Mutating a minibinder against a Fido domain-containing protein

The target is a Fido domain-containing protein from Pseudomonadota: MDRQSPIPALPHPDVVRSLKQRLDRLRPLSKGALDTLAAWYEVELTYTSNAIEGNTLTRSETALVLEQGITVRGKPLKDHLEAIDHRDAWRFVRELAQRGTPVYELDIRQIHALVLGRSDRDEAGRYSQRQRMISGSLAVLPAPAEIPARMGDFAHWLASAAPNPETAFEAHFRLAAIHPFSDGNGRTARLLMNLILLQAGYPPLVIAPEQRPDYVDALEARHAHSETGPWLIFMEARLIEGLERYLEILAKEQDAGDSTHG

The starting minibinder is: MSAKEKLRELAARIAEEVERGELSGSLEEVVEALLYGLGDLYLEFRPDEEKVGAVYRFTERAFRIESEEELREFLRDFRAWIDSI

Backbone model:
């Protein structure tokens, strides 16, 4: 199944390709643009990915924690640690993407180790030895004893796959379907997906907390009912939003430089 | 200077500070610096499976350091390992 399963095609690949080509024509990006994008995504990805998993920090509170090292009154310590953990994991993912080599199984465990490193030290990087359940899901997860073999097969498939959005979405789904960790599976899957997108020259994909119901429903439809369409429609829409955001930010940088023509 | 040499120097400096009882930051700050160095070392040693695996195990251990005694033991073992390769 794993090595021979086809990767599902995007619903609107020509739209994605057109936007990607526009982005590629603007490259290489200036250091100023790269720094602006990096700073924005570090806060945005940390906030949104943690909020999807129940973290209570707002976007502005997340920015304060990450940028100024302050604690937010009335919010759990664990939520602060999760923000710091996710920022560190994201920085690691950005560095790993620049290497341009296949993603290995240990890379996935290292990402997870960072995701839980401060917030759940005992589970950081460890495959679960206990049966897991996804709350509200009808999906059947592998038994704990099956996890090492399933992760080995997944990593073998991933190492042979070309980095592109289809692979990124498939990698997210397959990791979520194995659910190898006791916690942190969602954050790890989103970071792995974004690693592959970065390798392919795409902007990071953001799933907003308000989109969580559609995201979870799309994942469940595929996982429990083998309905791939909703998954691809949802994820492609988020990819398109990311490409449009990049292009908008870059257009503002260009307009600032051109404002003297007015 | 390589990630290996930078972390080796950092580990040596912290080990000396622990021996003198003069740790220059909080335990949390010191462990954080080691963790950043281990992340850089992981990337430098990639894809050497044996070295990357060892760095990964030190990283897991570093997350669990809760005392200067554990820090001392970590540094002793890490320094012995890094000098052996």
């Amino acid at each position: 199944m794993d090595r021979q399963s086809p990767i599902p095609a995007l619903p609107h690949p020509d739209v994605v390709r057109s936007l990607k080509q526009r982005l590629d024509r603007l490259r290489p990006l200036s250091k100023g643009a790269l720094d602006t994008l990096a700073a924005w995504y570090e806060v945005e990805l940390t906030y949104t990915s943690n909020a999807i998993e129940g973290n209570t920090l707002t976007r502005s509170e997340t920015a304060l924690v990450l940028e100024q090292g302050i604690t937010v009154r009335g919010k759990p310590l664990k939520d602060h640690l999760e923000a710091i953990d996710h920022r560190d994991a994201w920085r690691f993912v950005r560095e790993l993407a620049q290497r341009g080599t296949p993603v290995y199984e240990l890379d996935i465990r290292q990402i997870h180790a960072l995701v839980l490193g401060r917030s759940d030290r005992d589970e950081a990087g460890r495959y679960s030895q206990r049966q897991r359940m996804i709350s509200g899901s009808l999906a059947v997860l592998p038994a704990p004893a099956e996890i090492p073999a399933r992760m080995g097969d997944f990593a073998h498939w991933l190492a042979s796959a070309a980095p592109n959005p289809e692979t990124a979405f498939e990698a997210h789904f397959r990791l979520a379907a194995i659910h190898p960790f006791s916690d942190g599976n969602g954050r790890t899957a989103r970071l792995l997906m974004n690693l592959i997108l970065l390798q392919a020259g795409y902007p990071p994909l953001v799933i907003a907390p308000e989109q969580r119901p559609d995201y979870v429903d799309a994942l469940e439809a595929r996982h429990a009912h083998s309905e791939t369409g909703p998954w691809l429609i949802f994820m492609e829409a988020r990819l398109i939003e990311g490409l449009e955001r990049y292009l908008e930010i870059l257009a503002k940088e260009q307009d600032a430089g051109d404002s003297t023509h007015g | 200077m390589s990630a290996k040499e930078k972390l080796r120097e950092l580990a040596a400096r912290i080990a000396e500070e622990v021996e003198r009882g003069e740790l220059s930051g909080s335990l949390e700050e010191v462990v954080e610096a080691l963790l950043y160095g281990l992340g850089d070392l992981y990337l430098e040693f990639r894809p050497d499976e044996e070295k990357v695996g060892a760095v990964y195990r030190f990283t897991e251990r570093a997350f669990r350091i809760e005392s200067e005694e554990e820090l001392r033991e970590f540094l002793r073992d890490f320094r012995a390992w890094i000098d052996s390769i």

All structures here are computed, so every binding effect is a prediction rather than a measurement.

Problem: Does mutating the binder with Tyr36Gln + Leu43Arg weaken or strengthen binding?

Solution: It sharply weakens predicted binding. Tyr36 hydrogen-bonds to target Arg87 and Asp88, while Leu43 rests against target Phe92, Glu95 and Leu96. Both sit on the binder's second helix. Glutamine may fall short of its partners and arginine may suit the greasy patch poorly, but the variant cannot be placed reliably.

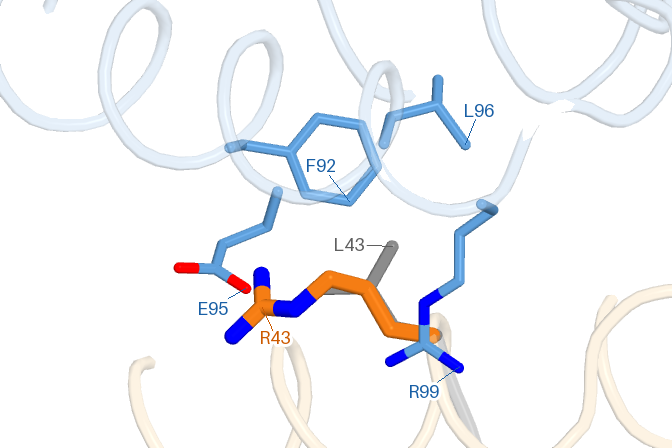
Leu43Arg overlaid on the earlier pose, with the old side chain gray, the new one orange, and target Phe92, Glu95, Leu96 and Arg99 blue. The close-ups each come from a single predicted structure, whose polar contacts are dashed; the discussion ignores those that don't recur across predictions.

Problem: Arg46Ile + Glu66Arg: keep or toss?

Solution: Toss; modeled binding is much worse, with no dependable pose. These binder loop residues form salt bridges, Arg46 with target Asp107 and Glu66 with target Arg121. Removing one charge and reversing the other probably sacrifices both.

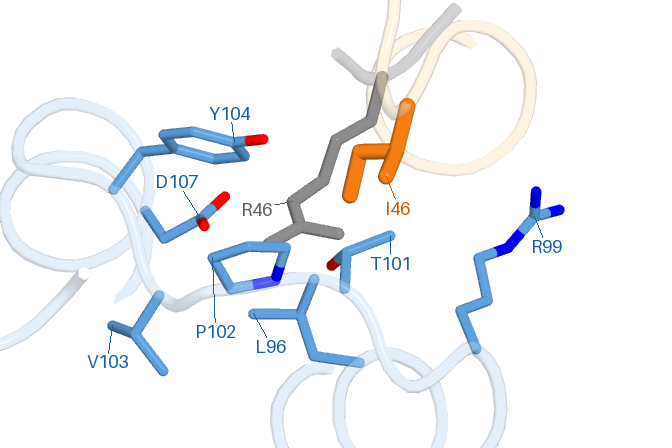
Arg46Ile near target Leu96, Tyr104 and Asp107.

Problem: What happens to binding in the Tyr42Arg + Leu43Ala variant?

Solution: It likely falls a long way. On the second helix, Tyr42 lies against target Phe92, Leu106 and Gln110 and hydrogen-bonds to Asp107. The new contacts are uncertain, but losing that ring while shortening its neighbor plausibly strips away much of the hydrophobic packing.

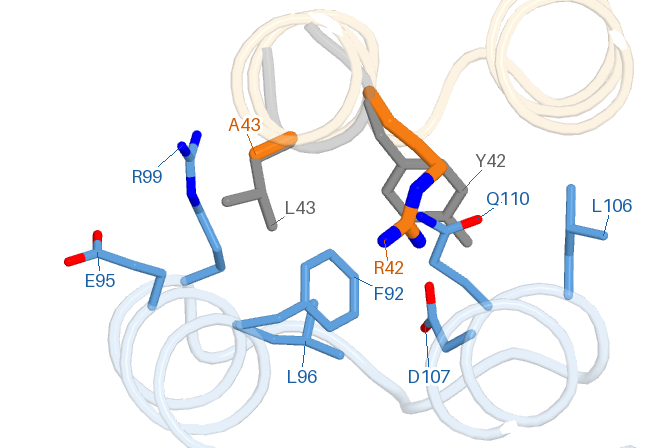
Tyr42Arg + Leu43Ala overlaid on the earlier pose, near target Phe92, Leu96 and Asp107.

Problem: Relative to the working design, is Glu44Tyr + Ile65Tyr a tighter or a looser binder?

Solution: Much looser, by prediction. Binder position 44 only grazes target Arg99 with either side chain. In the loop, Tyr65 turns a marginal contact with target Arg121 into a backbone hydrogen bond. Elsewhere, binder Glu60 gains a salt bridge to target Arg109, while Tyr56 loses its packing against target Gly125. These changes do not explain so large a drop.

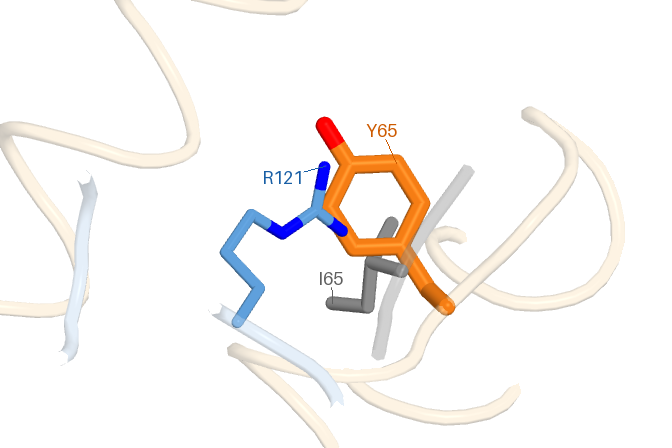
Ile65Tyr beside target Arg121, with the old binder overlaid on the new pose.

Problem: Does Leu43Thr + Ile65Trp favor or disfavor binding?

Solution: It strongly disfavors binding in the model, leaving no convincing pose. Threonine is smaller and more polar than leucine, so it may cover target Phe92 and Leu96 poorly. The bulky tryptophan, at a position that only brushed target Arg121, could also contribute.

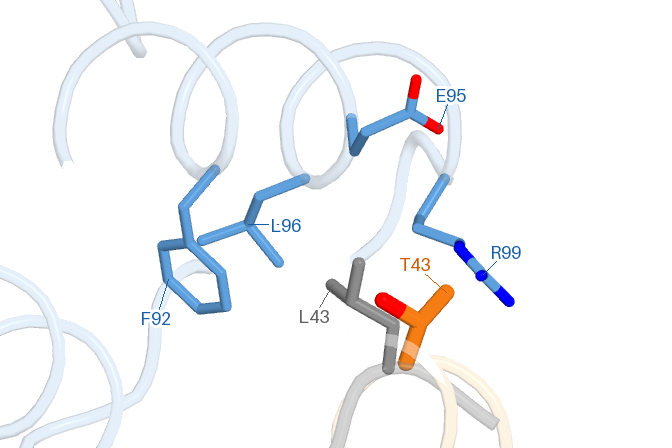
Leu43Thr overlaid on the earlier pose, near target Phe92, Glu95 and Leu96.

Problem: Would you expect Arg46Tyr + Tyr56Leu to loosen the binder's hold?

Solution: Yes, the predicted hold loosens greatly, and the placement becomes uncertain. Tyrosine cannot reproduce Arg46's salt bridge. On the third helix, Tyr56 spans target Leu106, Arg109, Gln110 and Gly125, a surface that leucine may be too small to cover.

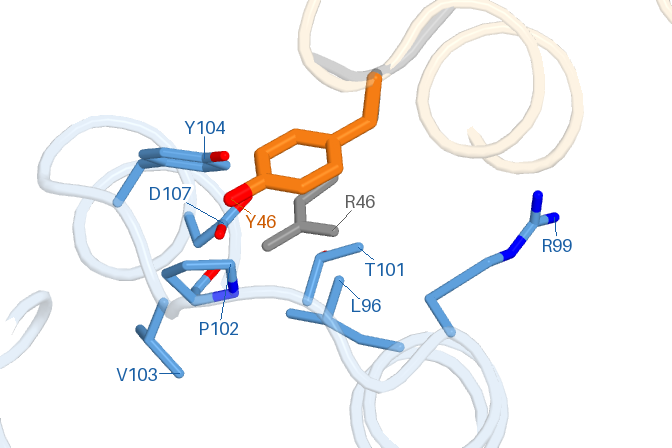
Arg46Tyr overlaid on the earlier pose, near target Pro102, Tyr104 and Asp107.

Problem: Does Tyr42Leu + Leu43Tyr weaken or strengthen binding?

Solution: It is predicted to weaken it severely, and no reliable complex emerges. The swap preserves composition, so placement seems to matter. Leucine at 42 has no hydroxyl to offer target Asp107, and tyrosine at 43 may crowd target Phe92 and Leu96.

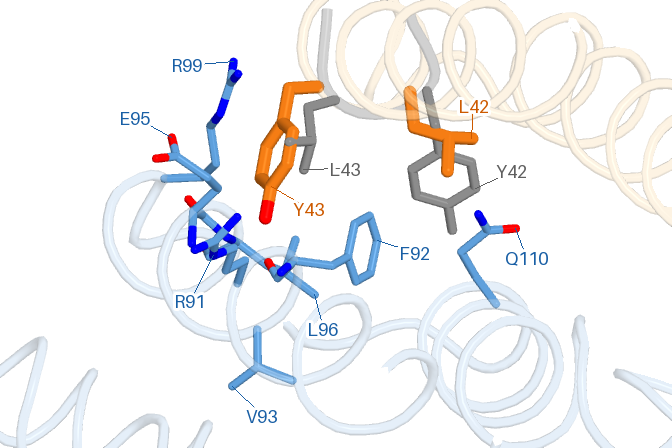
Tyr42Leu + Leu43Tyr overlaid on the earlier pose, near target Phe92, Leu96 and Gln110.

Problem: Arg46Gln + Arg64Asp: keep or toss?

Solution: Toss; computed binding drops steeply. Binder Arg64 hydrogen-bonds to the backbone of target Asp122 but sits near the like-charged Arg126. Aspartate could ease that repulsion, yet it cannot donate the same bond, and neutral Gln46 cannot form a salt bridge with target Asp107. Without a trustworthy pose, both explanations are tentative.

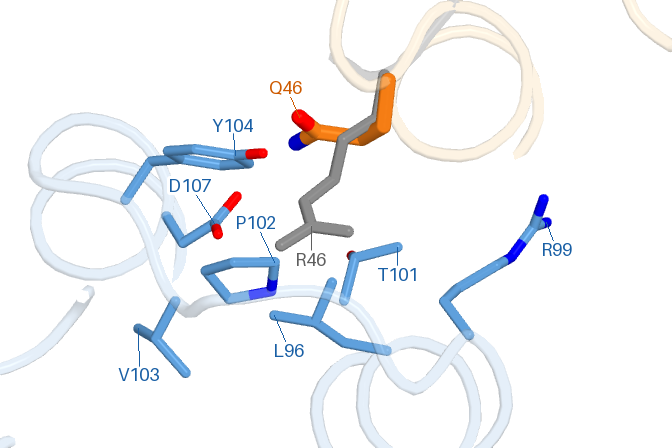
Arg46Gln overlaid on the earlier pose, near target Thr101, Pro102 and Asp107.

Problem: What happens to binding with Leu43Glu + Val52Ile?

Solution: It likely goes far down, and the model finds no clear docking position. Glutamate would put a negative charge beside target Glu95 and its hydrophobic neighbors. Enlarging Val52, which touches target Leu106 from the third helix, looks milder, though its effect cannot be separated.

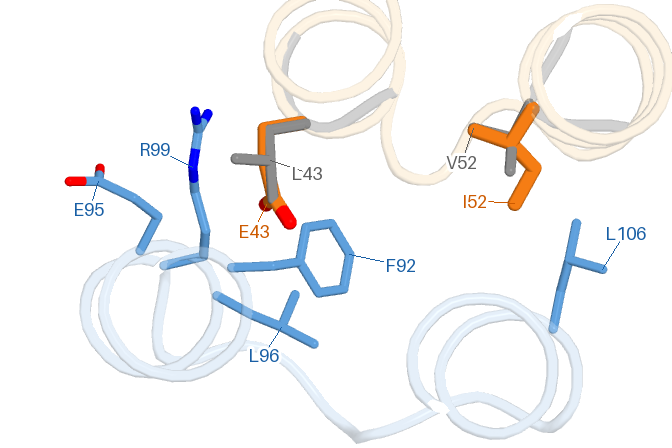
Leu43Glu + Val52Ile overlaid on the earlier pose, near target Phe92, Glu95 and Leu106.

Problem: Compared with the working design, is Val52Tyr + Phe63Ala tighter or looser?

Solution: Far looser in the prediction, with its contacts unresolved. Phe63, on the third helix, lies against target Leu114 and Gly117. Alanine probably leaves a gap there, while tyrosine may overfill valine's place beside target Leu106.

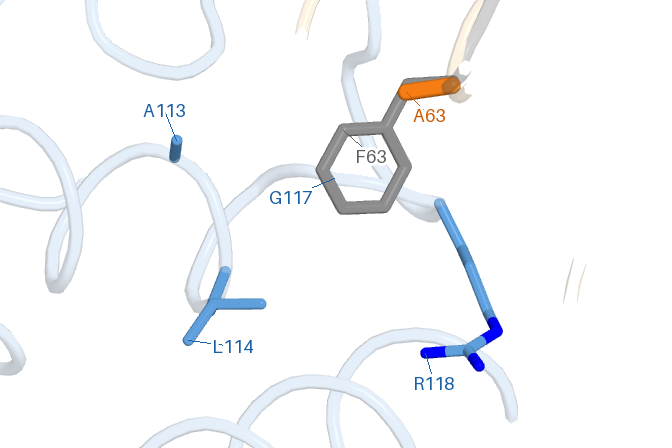
Phe63Ala overlaid on the earlier pose, near target Ala113, Leu114 and Gly117.

Problem: Does Gly39Arg + Glu49Ile favor or disfavor binding?

Solution: It favors predicted binding, and this variant becomes the working design. On the second helix, Gly39 hardly reaches target Phe92, whereas Arg39 lies against both Phe92 and Leu114, presumably using its long hydrocarbon stem. On the third helix, Glu49 has no consistent partner, but Ile49 meets target Tyr104. Either mutation could help by covering exposed hydrophobic surface.

Other contacts shift too. Binder Tyr36 gains a hydrogen bond to target Arg118, Glu60 pairs with target Arg109, and Phe63 reaches target Ala124, while binder Arg46, Val52 and Tyr56 each lose some packing.

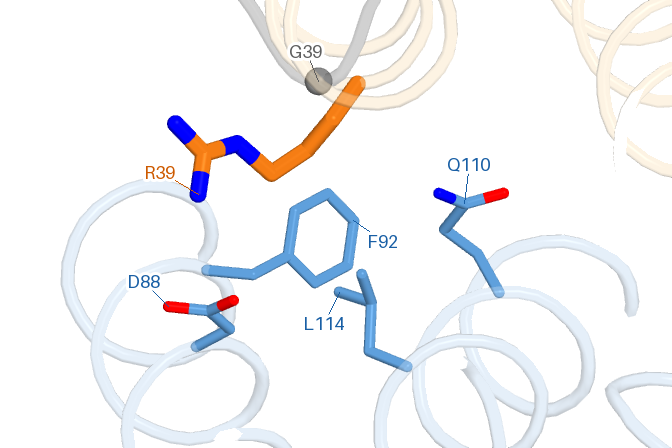
Gly39Arg near target Asp88, Phe92, Gln110 and Leu114.

Problem: Would you expect Tyr56Phe + Arg64His to loosen the binder's hold?

Solution: No, the modeled hold tightens, and both mutations join the working design. Phe56 gives up tyrosine's hydrogen bond to the backbone of target Gly125 and packs against that residue instead, still touching Leu106, Arg109 and Gln110. His64 likewise trades a hydrogen bond for packing, at target Asp122. Being mostly neutral, it probably also eases repulsion from target Arg126. The gain belongs to the pair.

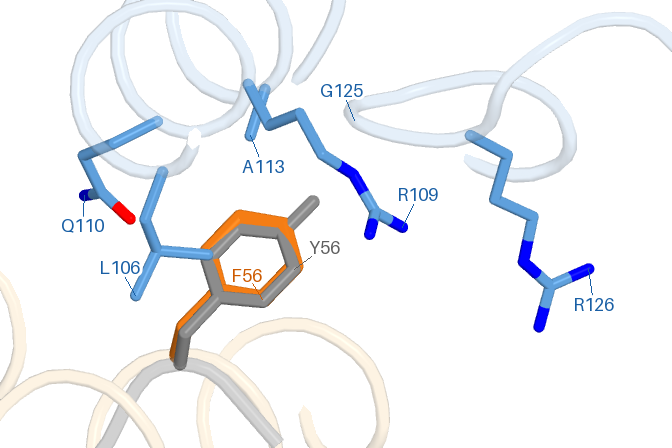
Tyr56Phe near target Leu106, Arg109, Gln110 and Gly125.

Problem: Does Arg46Tyr + Glu60Leu weaken or strengthen binding?

Solution: It greatly weakens computed binding. The salt bridges from Arg46 to target Asp107 and from Glu60 to target Arg109 disappear, and the binder docks differently. Tyr46 now just brushes target Arg91, and Leu60 lands on target Tyr104. The charge pairs may help set the binder's orientation.

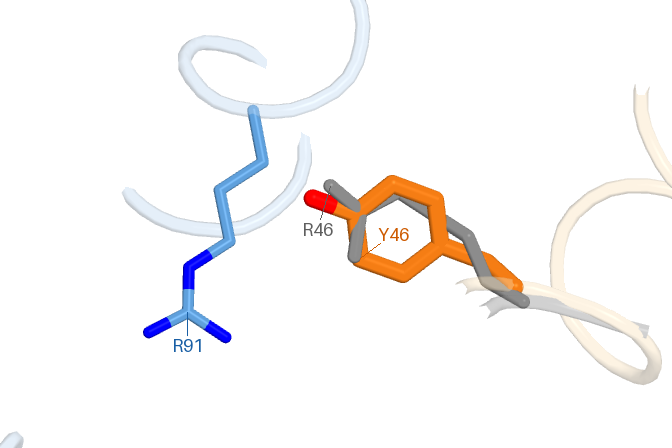
Arg46Tyr near target Arg91, with the old binder overlaid on the new pose.

Problem: Arg46Tyr + Ile49Glu: keep or toss?

Solution: Toss; binding is expected to be far worse. Tyr46 preserves much of arginine's role, touching target Leu96 and Tyr104 and bonding to the Pro102 backbone, but the salt bridge to Asp107 becomes a hydrogen bond. Meanwhile, Glu49 scarcely reaches target Tyr104, and binder Tyr42 and Phe56 lose some packing. The missing charge pair and thinner hydrophobic contact could both matter.

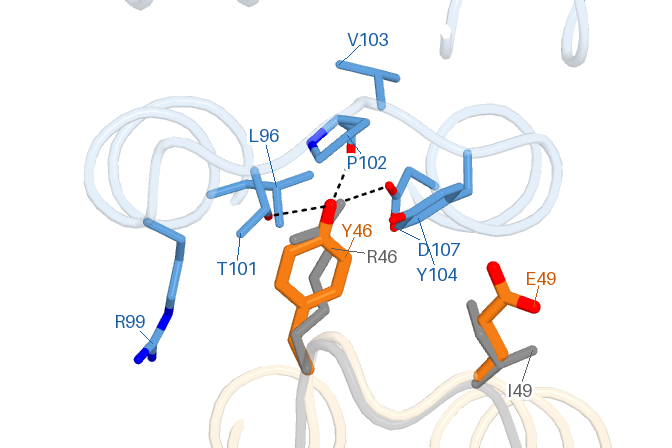
Arg46Tyr + Ile49Glu near target Leu96, Arg99, Tyr104 and Asp107.

Problem: What happens to binding in the Ile49Glu + Glu60Leu variant?

Solution: It likely drops sharply, and no pose is dependable. The variant removes the isoleucine that covers target Tyr104 and the acid that pairs with target Arg109. Arg46 is still present, so it appears insufficient to make up for those losses.

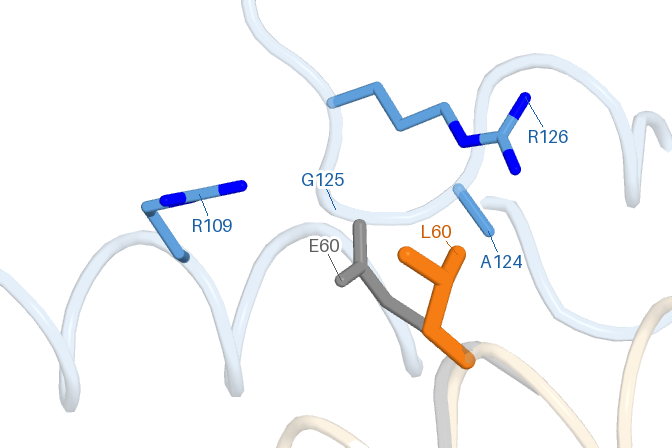
Glu60Leu overlaid on the earlier pose, near target Arg109, Gly125 and Arg126.

The best design overall carries Gly39Arg + Glu49Ile + Tyr56Phe + Arg64His. Its interface is modeled with confidence, and it is predicted to bind far better than the starting design.

Its sequence is: MSAKEKLRELAARIAEEVERGELSGSLEEVVEALLYGLRDLYLEFRPDIEKVGAVFRFTERAFHIESEEELREFLRDFRAWIDSI

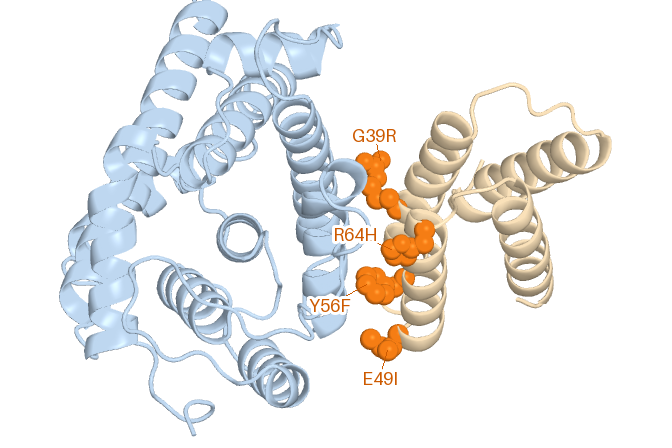
The final complex, with the target pale blue, the binder pale orange, and side chains that differ from the start as orange spheres.

The predictions favor a binder that covers this target's hydrophobic surface with well-fitted side chains. Binder Arg39, Tyr42 and Leu43 gather around target Phe92, Pro47 and Ile49 meet target Tyr104, and Val52 and Phe56 cover target Leu106. Phe63 supplies a broad ring over target Ala113 and Gly117. The ring at binder position 56 can apparently do without a hydroxyl.

They also favor complementary polar groups around that packing: binder Arg46 opposite target Asp107, Glu60 opposite target Arg109, Glu32 opposite target Arg118, and Tyr36 bonding to target Asp88 and Arg118. A mostly neutral histidine seems to suit binder position 64.

The changes to avoid appear to be replacing Arg46, shrinking the aromatic residues at 42, 56 or 63, removing the acid at 60, and making position 43 charged, smaller or bulkier. Every variant changes two residues at once, so each of these single-position preferences is an inference.